Side-chain swaps in a 68-residue minibinder

The target is a bacterial carboxymuconolactone decarboxylase-like domain-containing protein.

Target sequence: MDEKTKLLVCLGAATAANCIPCFEFYYGKAQAAGVASEDIQEVAEISYQIKNNVNMLMKNSIRNFTGQEGDACPLPSDKCNPKCGS

Starting binder sequence: SSSAELKKMIKNFEKSIKSAEKILKLLKEILKEEPDDPIIKFFVKEFEDLIKANKKALAILKAMLAAS

The predicted pose of the binder on its target:
């Protein structure tokens, strides 16, 4: 496996594991190897989405059981209108 | 509709599981090169657990769709 691919895989894995020291270590190596920041952002985003999928399903389940809709809006309350989640 | 929302969630989970399985395969290839690396072992375990959790959630979503 080539060096850039290994570093991208490790950066994604560090993201999914919530290991900031791991990410910083591999990020430094990736920069030295000429890995594009766009590729790092893409792998990190994919890994973050995988990590968050089950959390998002749990949030939806809580809303369904409690009858609360629109609680998934992360914005300040003045930007989280009741229509935000309908 | 809620059925359309369930279908969208199912497709998102299927795509994420596919991506996670590809990443896990690559992590296991790295581990073959460095079989005693504790960080790579940790990453493999994390992805195995993530895939298992995502597959369980996908099964629930498919059951909800079938019942809708």
């Amino acid at each position: 496996m080539d060096e850039k691919t290994k570093l991208l895989v490790c950066l994604g894995a560090a993201t999914a594991a919530n290991c900031i020291p791991c990410f910083e270590f591999y990020y430094g190596k990736a920069q030295a190897a000429g890995v594009a920041s766009e590729d790092i952002q893409e792998v990190a985003e994919i890994s973050y989405q995988i990590k968050n999928n089950v959390n998002m399903l749990m949030k939806n389940s809580i809303r369904n059981f409690t009858g609360q809709e629109g609680d998934a809006c992360p914005l300040p309350s003045d930007k989280c209108n009741p229509k935000c989640g309908s | 509709s809620s059925s359309a929302e369930l279908k969208k969630m199912i497709k998102n989970f299927e795509k994420s599981i596919k991506s996670a399985e590809k990443i896990l395969k690559l992590l296991k290839e790295i581990l073959k090169e460095e079989p005693d690396d504790p960080i790579i072992k940790f990453f493999v375990k994390e992805f195995e657990d993530l895939i298992k959790a995502n597959k369980k959630a996908l099964a629930i979503l498919k059951a909800m769709l079938a019942a809708s």

Every structure and binding effect described here is computed, and none has been measured.

1. Is the interaction with the target likely to be reinforced by L61M? No, it is likely left as is. Leu61, on the binder's second helix, rests against target Leu57, and methionine does the same. Binder Leu50 also picks up target Ala16, and binder Asn54 picks up target Ile50, to no evident benefit. Either nonpolar side chain seems able to cover Leu57. The starting design remains the current lead.

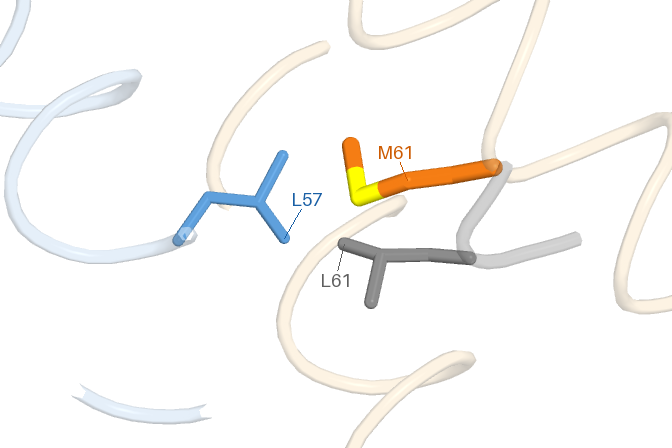
L61M beside target Leu57, with the old side chain in gray, the new one in orange and the target in blue. The close-ups each come from a single predicted structure, whose polar contacts are dashed; the text goes by what most predictions agree on, which may be fewer bonds.

2. How does the E29W design stack up against the current lead on predicted binding? Roughly level. Glu29, on the binder's first helix, lies against target Met1, and tryptophan finds no further partner despite its size. The salt bridge from binder Glu33 to target Lys6 disappears, so that pairing may be worth little, or the new ring may offset its loss. The swap is not kept.

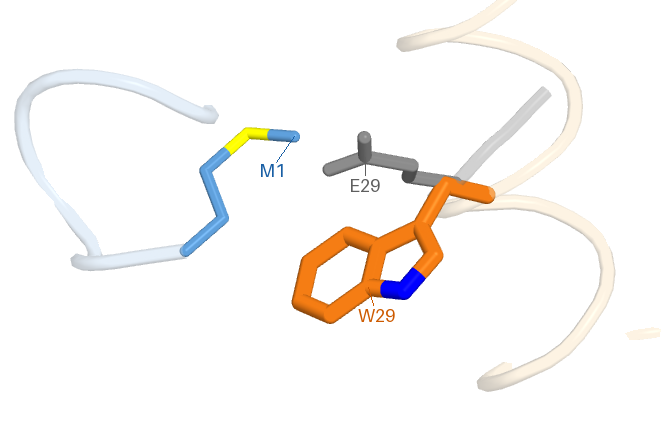
E29W next to target Met1.

3. Say we engineer F13N into the binder: gain, loss, or no real change in binding? No real change is predicted. Phe13, on the binder's first helix, covers target Asn53 and Leu57, whereas the small, polar asparagine only grazes Asn53. Binder Ser16 and Ser19 settle against target Asn53 and Ile50 respectively, while binder Phe43 loses target Ala17. The closer fit of the serines may make up for the missing ring. The current lead stands.

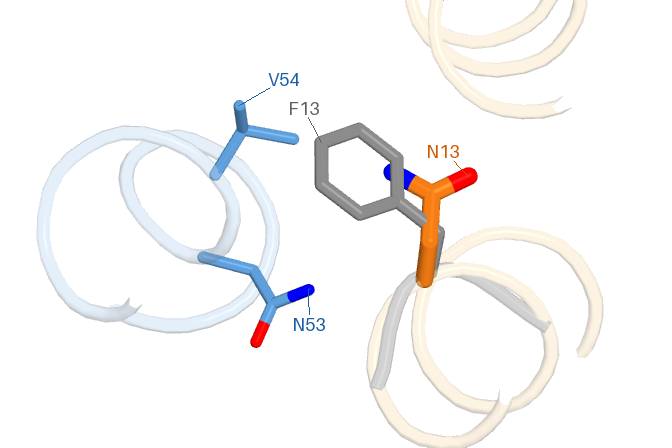
F13N with target Asn53 and Val54, the old binder overlaid on the new pose.

4. Do S16D, A20M and I23V together leave binding better or worse than in the current lead? Far worse, by prediction. On the binder's first helix, Asp16 keeps the serine's hydrogen bond to target Asn53 and reaches target Ile50, which Met20 touches as alanine did. Val23 loses the isoleucine's faint contacts with target Val9, Ser47 and Ile50. Binder Phe43 also leaves target Ala17, and binder Leu50 leaves target Lys51. Crowding around Ile50 or a gap at position 23 could be responsible, but no single swap can be blamed. All are dropped.

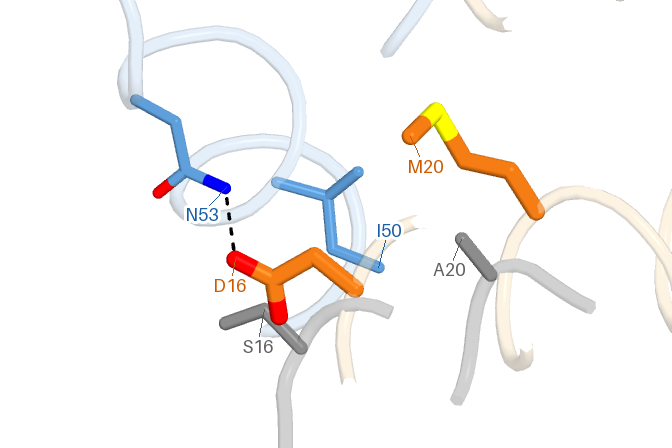
S16D and A20M near target Ile50 and Asn53.

5. Can I order L26A without worrying about losing binding? Yes, binding is expected to improve. Leu26, on the binder's first helix, sits against target Met1 and Val9, and the much smaller alanine still reaches both. The only other difference is that binder Ile30 parts from Met1, so the contacts do not explain the gain. Perhaps leucine is bulkier than this spot comfortably allows, while alanine fits easily and suits a helix. The L26A design becomes the current lead.

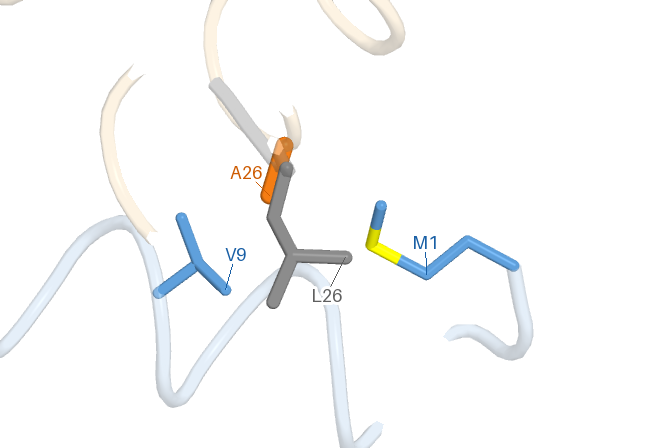
L26A alongside target Met1 and Val9.

6. Are F13Y, E29Q and F42P likely to reinforce the interaction? No, they likely undermine it severely. In the current lead, Phe13 meets target Asn53, Val54 and Leu57; tyrosine instead lies against Asn53 and Met56 and hydrogen-bonds to the Asn53 backbone. Binder Gln29 firms up the glutamate's now faint contact with target Met1. On the second helix, Pro42 gives up the phenylalanine's contact with target Ala17, and neighboring Phe43 loses target Cys10. Proline lacks the backbone hydrogen that a helix relies on, making it a natural suspect, though it is not tested alone. None of the swaps is kept.

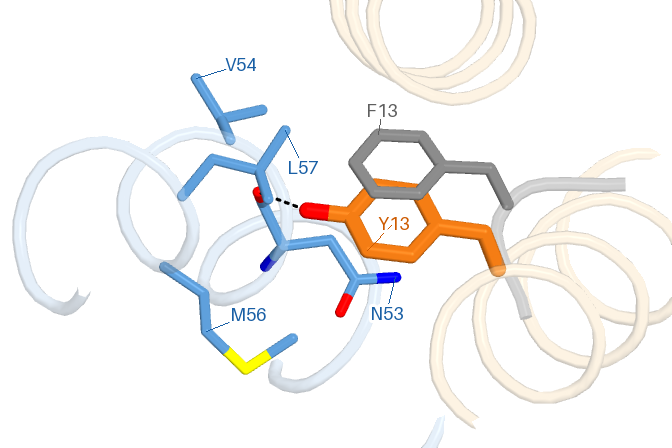
F13Y among target Asn53, Val54, Met56 and Leu57.

7. Where does the I23A design stand against the current lead on computed binding? Behind it. Ile23, on the binder's first helix, only brushes target Val9, Ser47 and Ile50, and alanine retains just the glancing contact with Val9. A side chain can fill space without pressing closely on any neighbor, and shortening this one plausibly leaves a cavity. That would also fit the poor result of the design containing I23V. Isoleucine stays.

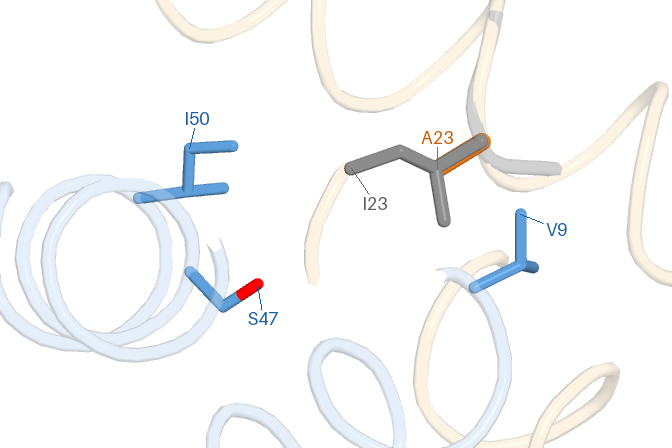
I23A with target Val9, Ser47 and Ile50.

8. Suppose we build L50Y into the binder: does binding gain, lose or stay put? A large loss is predicted. Leu50, on the binder's second helix, nestles against target Ile50 and Lys51. Tyrosine keeps both and adds a hydrogen bond to the Ile50 backbone, but binder Ala20 comes away from Ile50, and binder Asn54 loses its hydrogen bond to target Asn53. The long ring seems to make its own bond at its neighbors' expense. The swap is discarded.

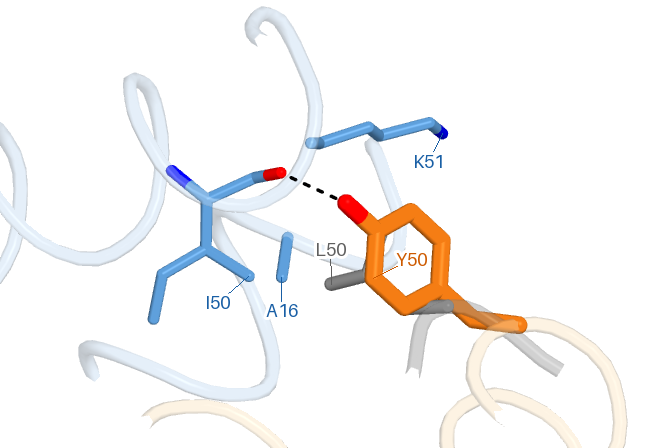
L50Y beside target Ala16, Ile50 and Lys51.

9. Does F43L leave the binder holding the target better or worse than the current lead does? Worse, as modelled. Phe43, on the binder's second helix, occupies a pocket lined by target Cys10, Ala13, Ala14, Ala17, Cys22 and Tyr26. Leucine reaches only Ala13. Elsewhere, binder Ile39 gains target Cys22 and binder Met9 loses target Leu57. The pocket's mostly small side chains apparently leave room for a broad ring, and being nonpolar is not enough to fill it. Phe43 is retained.

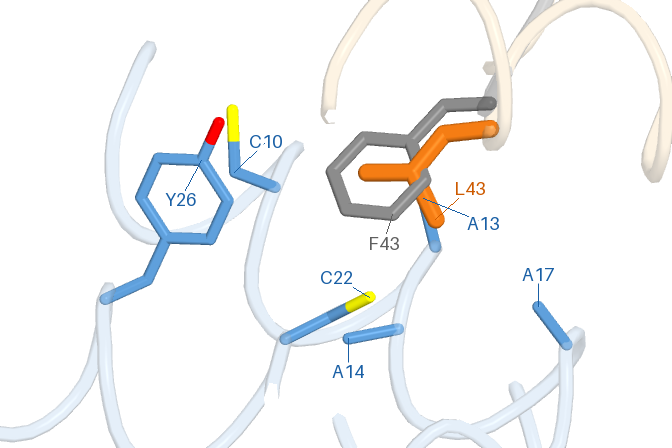
F43L amid target Cys10, Ala13, Ala14, Ala17, Cys22 and Tyr26.

10. Can I order S19A, K32E and A53K together without risking binding? Yes, binding is predicted to hold steady. On the binder's first helix, position 19 skims target Ile50 before and after, and position 32 has no lasting target contact with either charge. On the second, Lys53 skims target Val54 just as alanine did. These positions seem peripheral enough to tolerate the changes, and the current lead carries on without them.

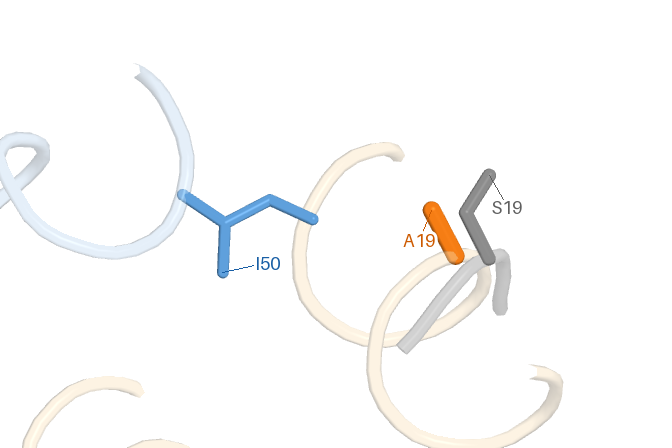
S19A near target Ile50.

11. Is L27F likely to strengthen the interaction? No, it likely weakens it greatly. Leu27, on the binder's first helix, fits against target Val9 and Ala13. With phenylalanine there, the binder cannot be placed reliably on the target, so there are no new contacts to interpret. One reasonable guess is that the rigid ring is too large for a space that suits leucine. The swap is left behind.

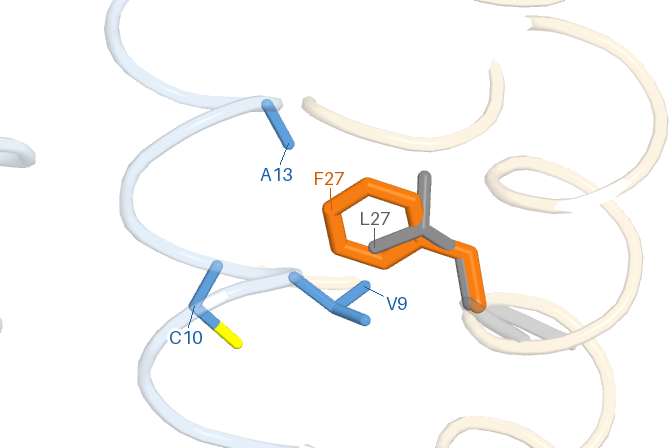
L27F with target Val9, Cys10 and Ala13, the variant overlaid on the earlier design's pose.

12. How does the F13L design compare with the current lead on predicted binding? It falls behind. Binder Phe13 lies across target Asn53, Val54 and Leu57, while leucine makes only faint contact with Asn53 and Val54. Binder Ser19 gains target Ile50 as binder Ala20 loses it, and the hydrogen bond from binder Asn54 to target Asn53 breaks. Since asparagine at position 13 is tolerated in the starting design, losing the ring is not a sufficient explanation; the knock-on changes may matter more. Phe13 stays.

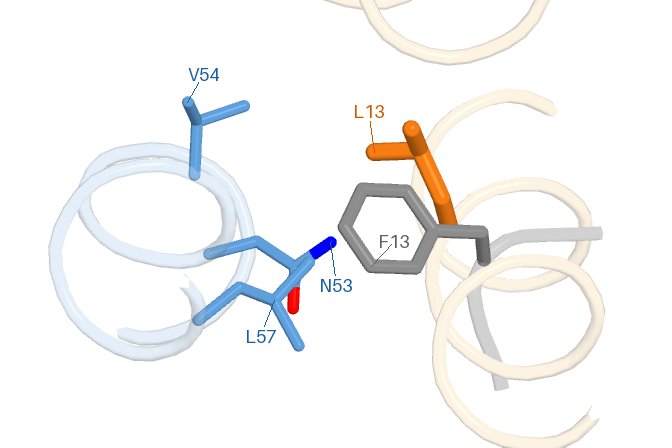
F13L next to target Asn53, Val54 and Leu57.

13. Say we combine F13L, E46D and F47Y: gain, loss, or no real change in binding? A computed loss. Binder Leu13 keeps only target Asn53 of the phenylalanine's partners. On the second helix, Asp46 meets target Ala17 as glutamate did, and Tyr47 preserves the phenylalanine's contacts with target Ala13 and Ala16. F13L is unfavorable alone and could account for the result, with the other swaps failing to rescue it. The current lead is unchanged.

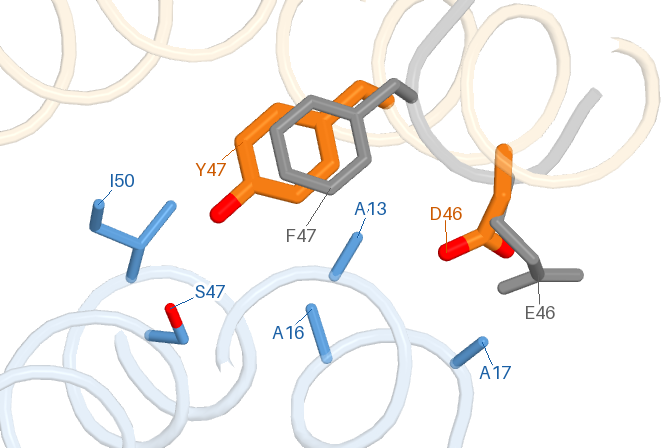
F47Y and E46D with target Ala13, Ala16, Ala17, Ser47 and Ile50.

14. With F42H, F43E and N54D, is binding better or worse than in the current lead? Much worse, by prediction. On the binder's second helix, Phe42 covers target Ala17, Phe43 fills the adjoining pocket, and Asn54 hydrogen-bonds to target Asn53. The new design yields no trustworthy bound arrangement. Burying a charged glutamate in a largely nonpolar pocket is probably costly, but its effect cannot be separated from the others. All three swaps are set aside.

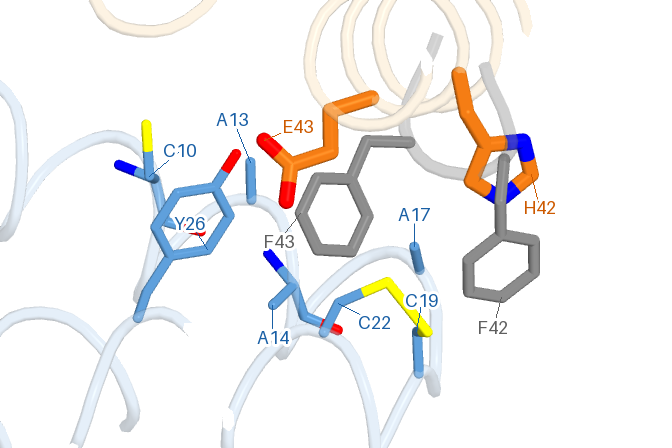
F43E and F42H with target Cys10, Ala13, Ala14, Ala17, Cys19, Cys22 and Tyr26.

15. Can I order a design with L27F, I30L and F47Y and count on keeping binding? No, binding is expected to drop sharply. Binder Phe27 adds target Cys10 to the leucine's partners, and binder Leu30 keeps target Lys6 but trades Val9 for Met1. Binder Tyr47 leaves target Ala13, keeps Ala16 and reaches Ser47 and Ile50, hydrogen-bonding to the serine. Meanwhile binder Phe13, Ala26 and Ile39 lose target Val54, Val9 and Tyr26 respectively. The larger rings may force a poorer seating, in keeping with the result for L27F alone. Nothing is carried forward.

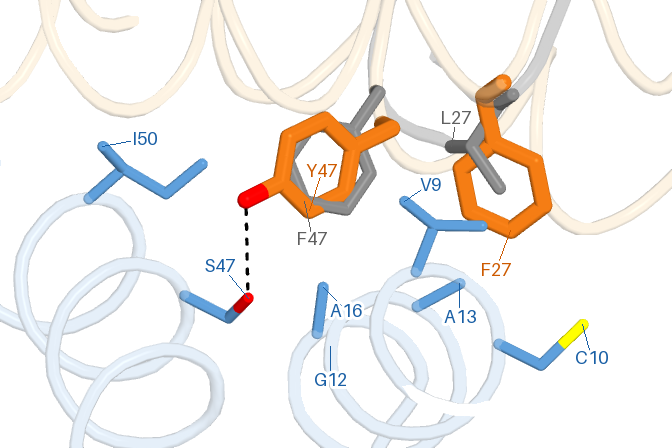
F47Y and L27F with target Val9, Cys10, Gly12, Ala13, Ala16, Ser47 and Ile50, the old binder overlaid on the new pose.

16. Is the interaction likely to be reinforced by I40M, E46M and L50I? No, it is likely undermined. All lie on the binder's second helix. Met40 leans on target Cys10, which isoleucine only grazed; Met46 extends the glutamate's reach from target Ala17 to Ala13 and Ala16; and isoleucine at position 50 keeps target Ile50 and Lys51. However, binder Ile39 loses target Tyr26 and binder Phe43 loses Cys10. The methionines may intrude on the ring's pocket, or isoleucine may fit less well than leucine. The swaps are not adopted.

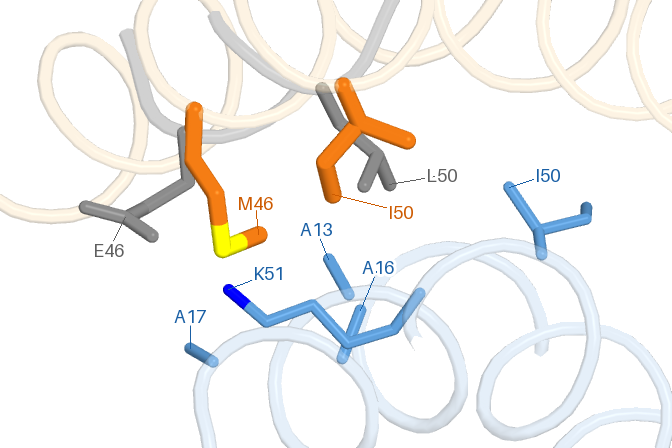
L50I and E46M near target Ala13, Ala16, Ala17, Ile50 and Lys51.

17. How does the L50M design stack up against the current lead on modelled binding? Behind it. Methionine keeps the leucine's contacts with target Ile50 and Lys51 and adds Ala16, so the contacts do not explain the decline. Together with the tyrosine and isoleucine designs, it suggests a site fitted to leucine's shape; a flexible methionine may also pay more to be held still. Binder Leu50 stays.

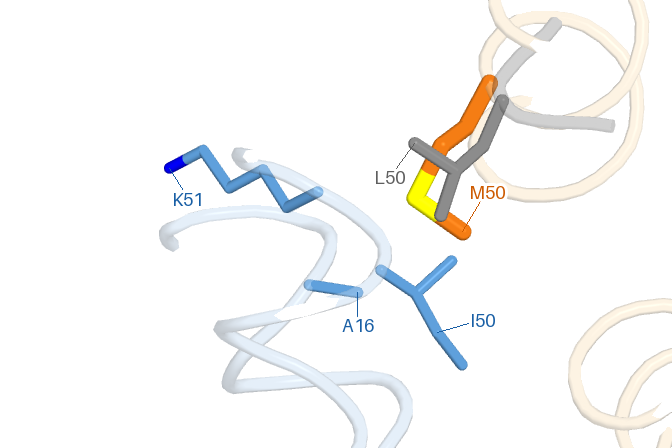
L50M alongside target Ala16, Ile50 and Lys51.

18. Suppose we put N54V into the binder: gain, loss, or little change in binding? A large predicted loss. Asn54, on the binder's second helix, hydrogen-bonds to target Asn53. Valine's side chain cannot form that bond and rests against target Val54 instead. The nonpolar contact appears to be a poor replacement for a matched pair of amides, and it may leave Asn53 short of a partner. The current lead keeps its asparagine.

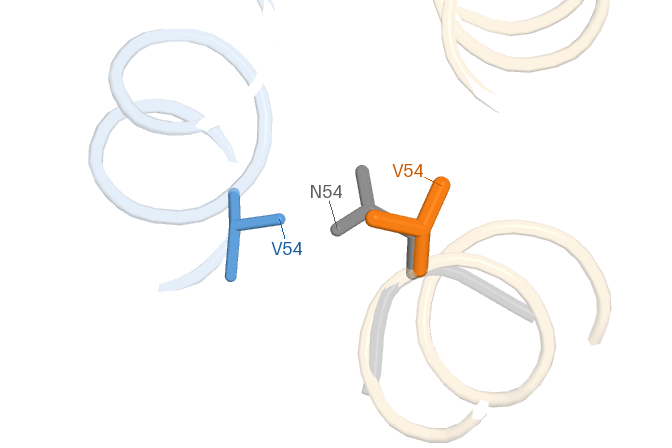
N54V beside target Val54, the old binder overlaid on the new pose.

19. Do E21K, D37N and A57G leave binding better or worse than in the current lead? Better, by prediction. Position 21, on the binder's first helix, has no lasting target contact either way. In the binder's loop, Asn37 brushes target Tyr26, where aspartate had no stable contact. On the second helix, Gly57 grazes target Leu57, whereas alanine grazed Val54. Binder Asn54 gains a hydrogen bond to the backbone of target Ile50, and binder Ser16 and Ile30 gain target Ile50 and Met1 respectively, while binder Met9 loses target Leu57 and Phe13 loses target Val54. Removing the methyl group may let the helix settle closer, or the reduced negative charge may help, but the credit belongs to the set. All three swaps are kept.

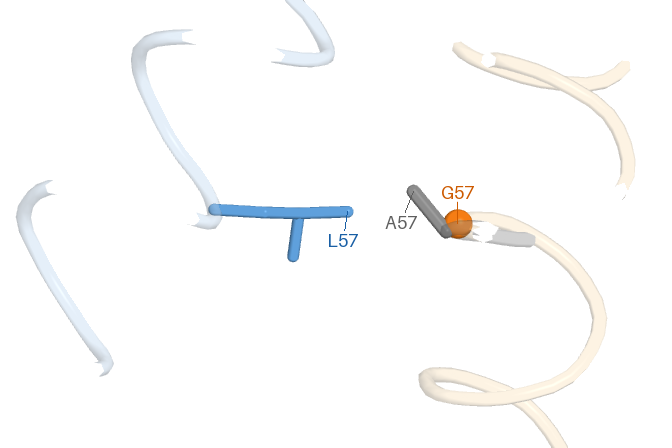
A57G near target Leu57, the old binder overlaid on the new pose.

The best design overall carries E21K, L26A, D37N and A57G. It is predicted to bind far better than the starting design, and its interface is modelled with confidence.

Final binder sequence: SSSAELKKMIKNFEKSIKSAKKILKALKEILKEEPDNPIIKFFVKEFEDLIKANKKGLAILKAMLAAS

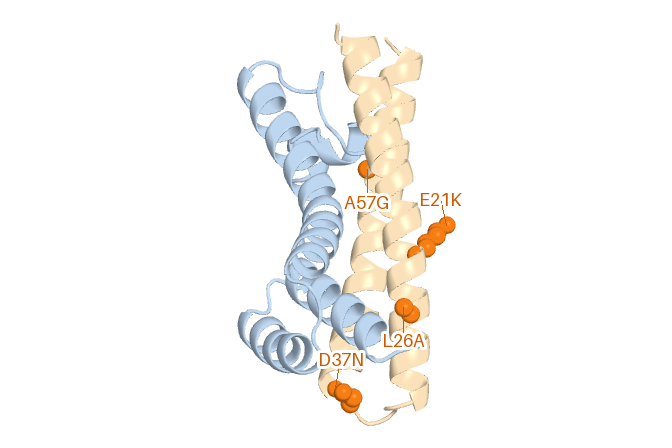
The whole final complex, with the target in pale blue, the binder in pale orange and side chains that differ from the start as orange spheres.

For this target, the predictions favor a closely fitted nonpolar face with a few well-placed polar groups. On the binder's second helix, that means phenylalanine at 43 for the pocket around target Cys10, Ala14 and Tyr26, leucine at 50 against target Ile50 and Lys51, and asparagine at 54 to hydrogen-bond with target Asn53 and the Ile50 backbone. Binder Phe42 and Phe47 cover the target's alanine patch, although they are only ever changed alongside other residues.

On the first helix, the predictions favor leucine at 27 against target Val9 and Ala13, a space-filling isoleucine at 23 and a small alanine at 26. Phenylalanine is a sound choice at 13, where asparagine is tolerated in the starting design but leucine costs predicted binding after L26A. Across the binder, Lys21, Asn37 and Gly57 are favored as a group, and positions 19, 29, 32, 53 and 61 look permissive.

The predictions argue against an aromatic ring at binder position 27 or 50, a smaller side chain at 23 or 43, and valine at 54. With less certainty, they also disfavor proline at 42 and a charge at 43. An added contact or hydrogen bond is a poor reason to keep a swap when it displaces those that neighboring residues already make.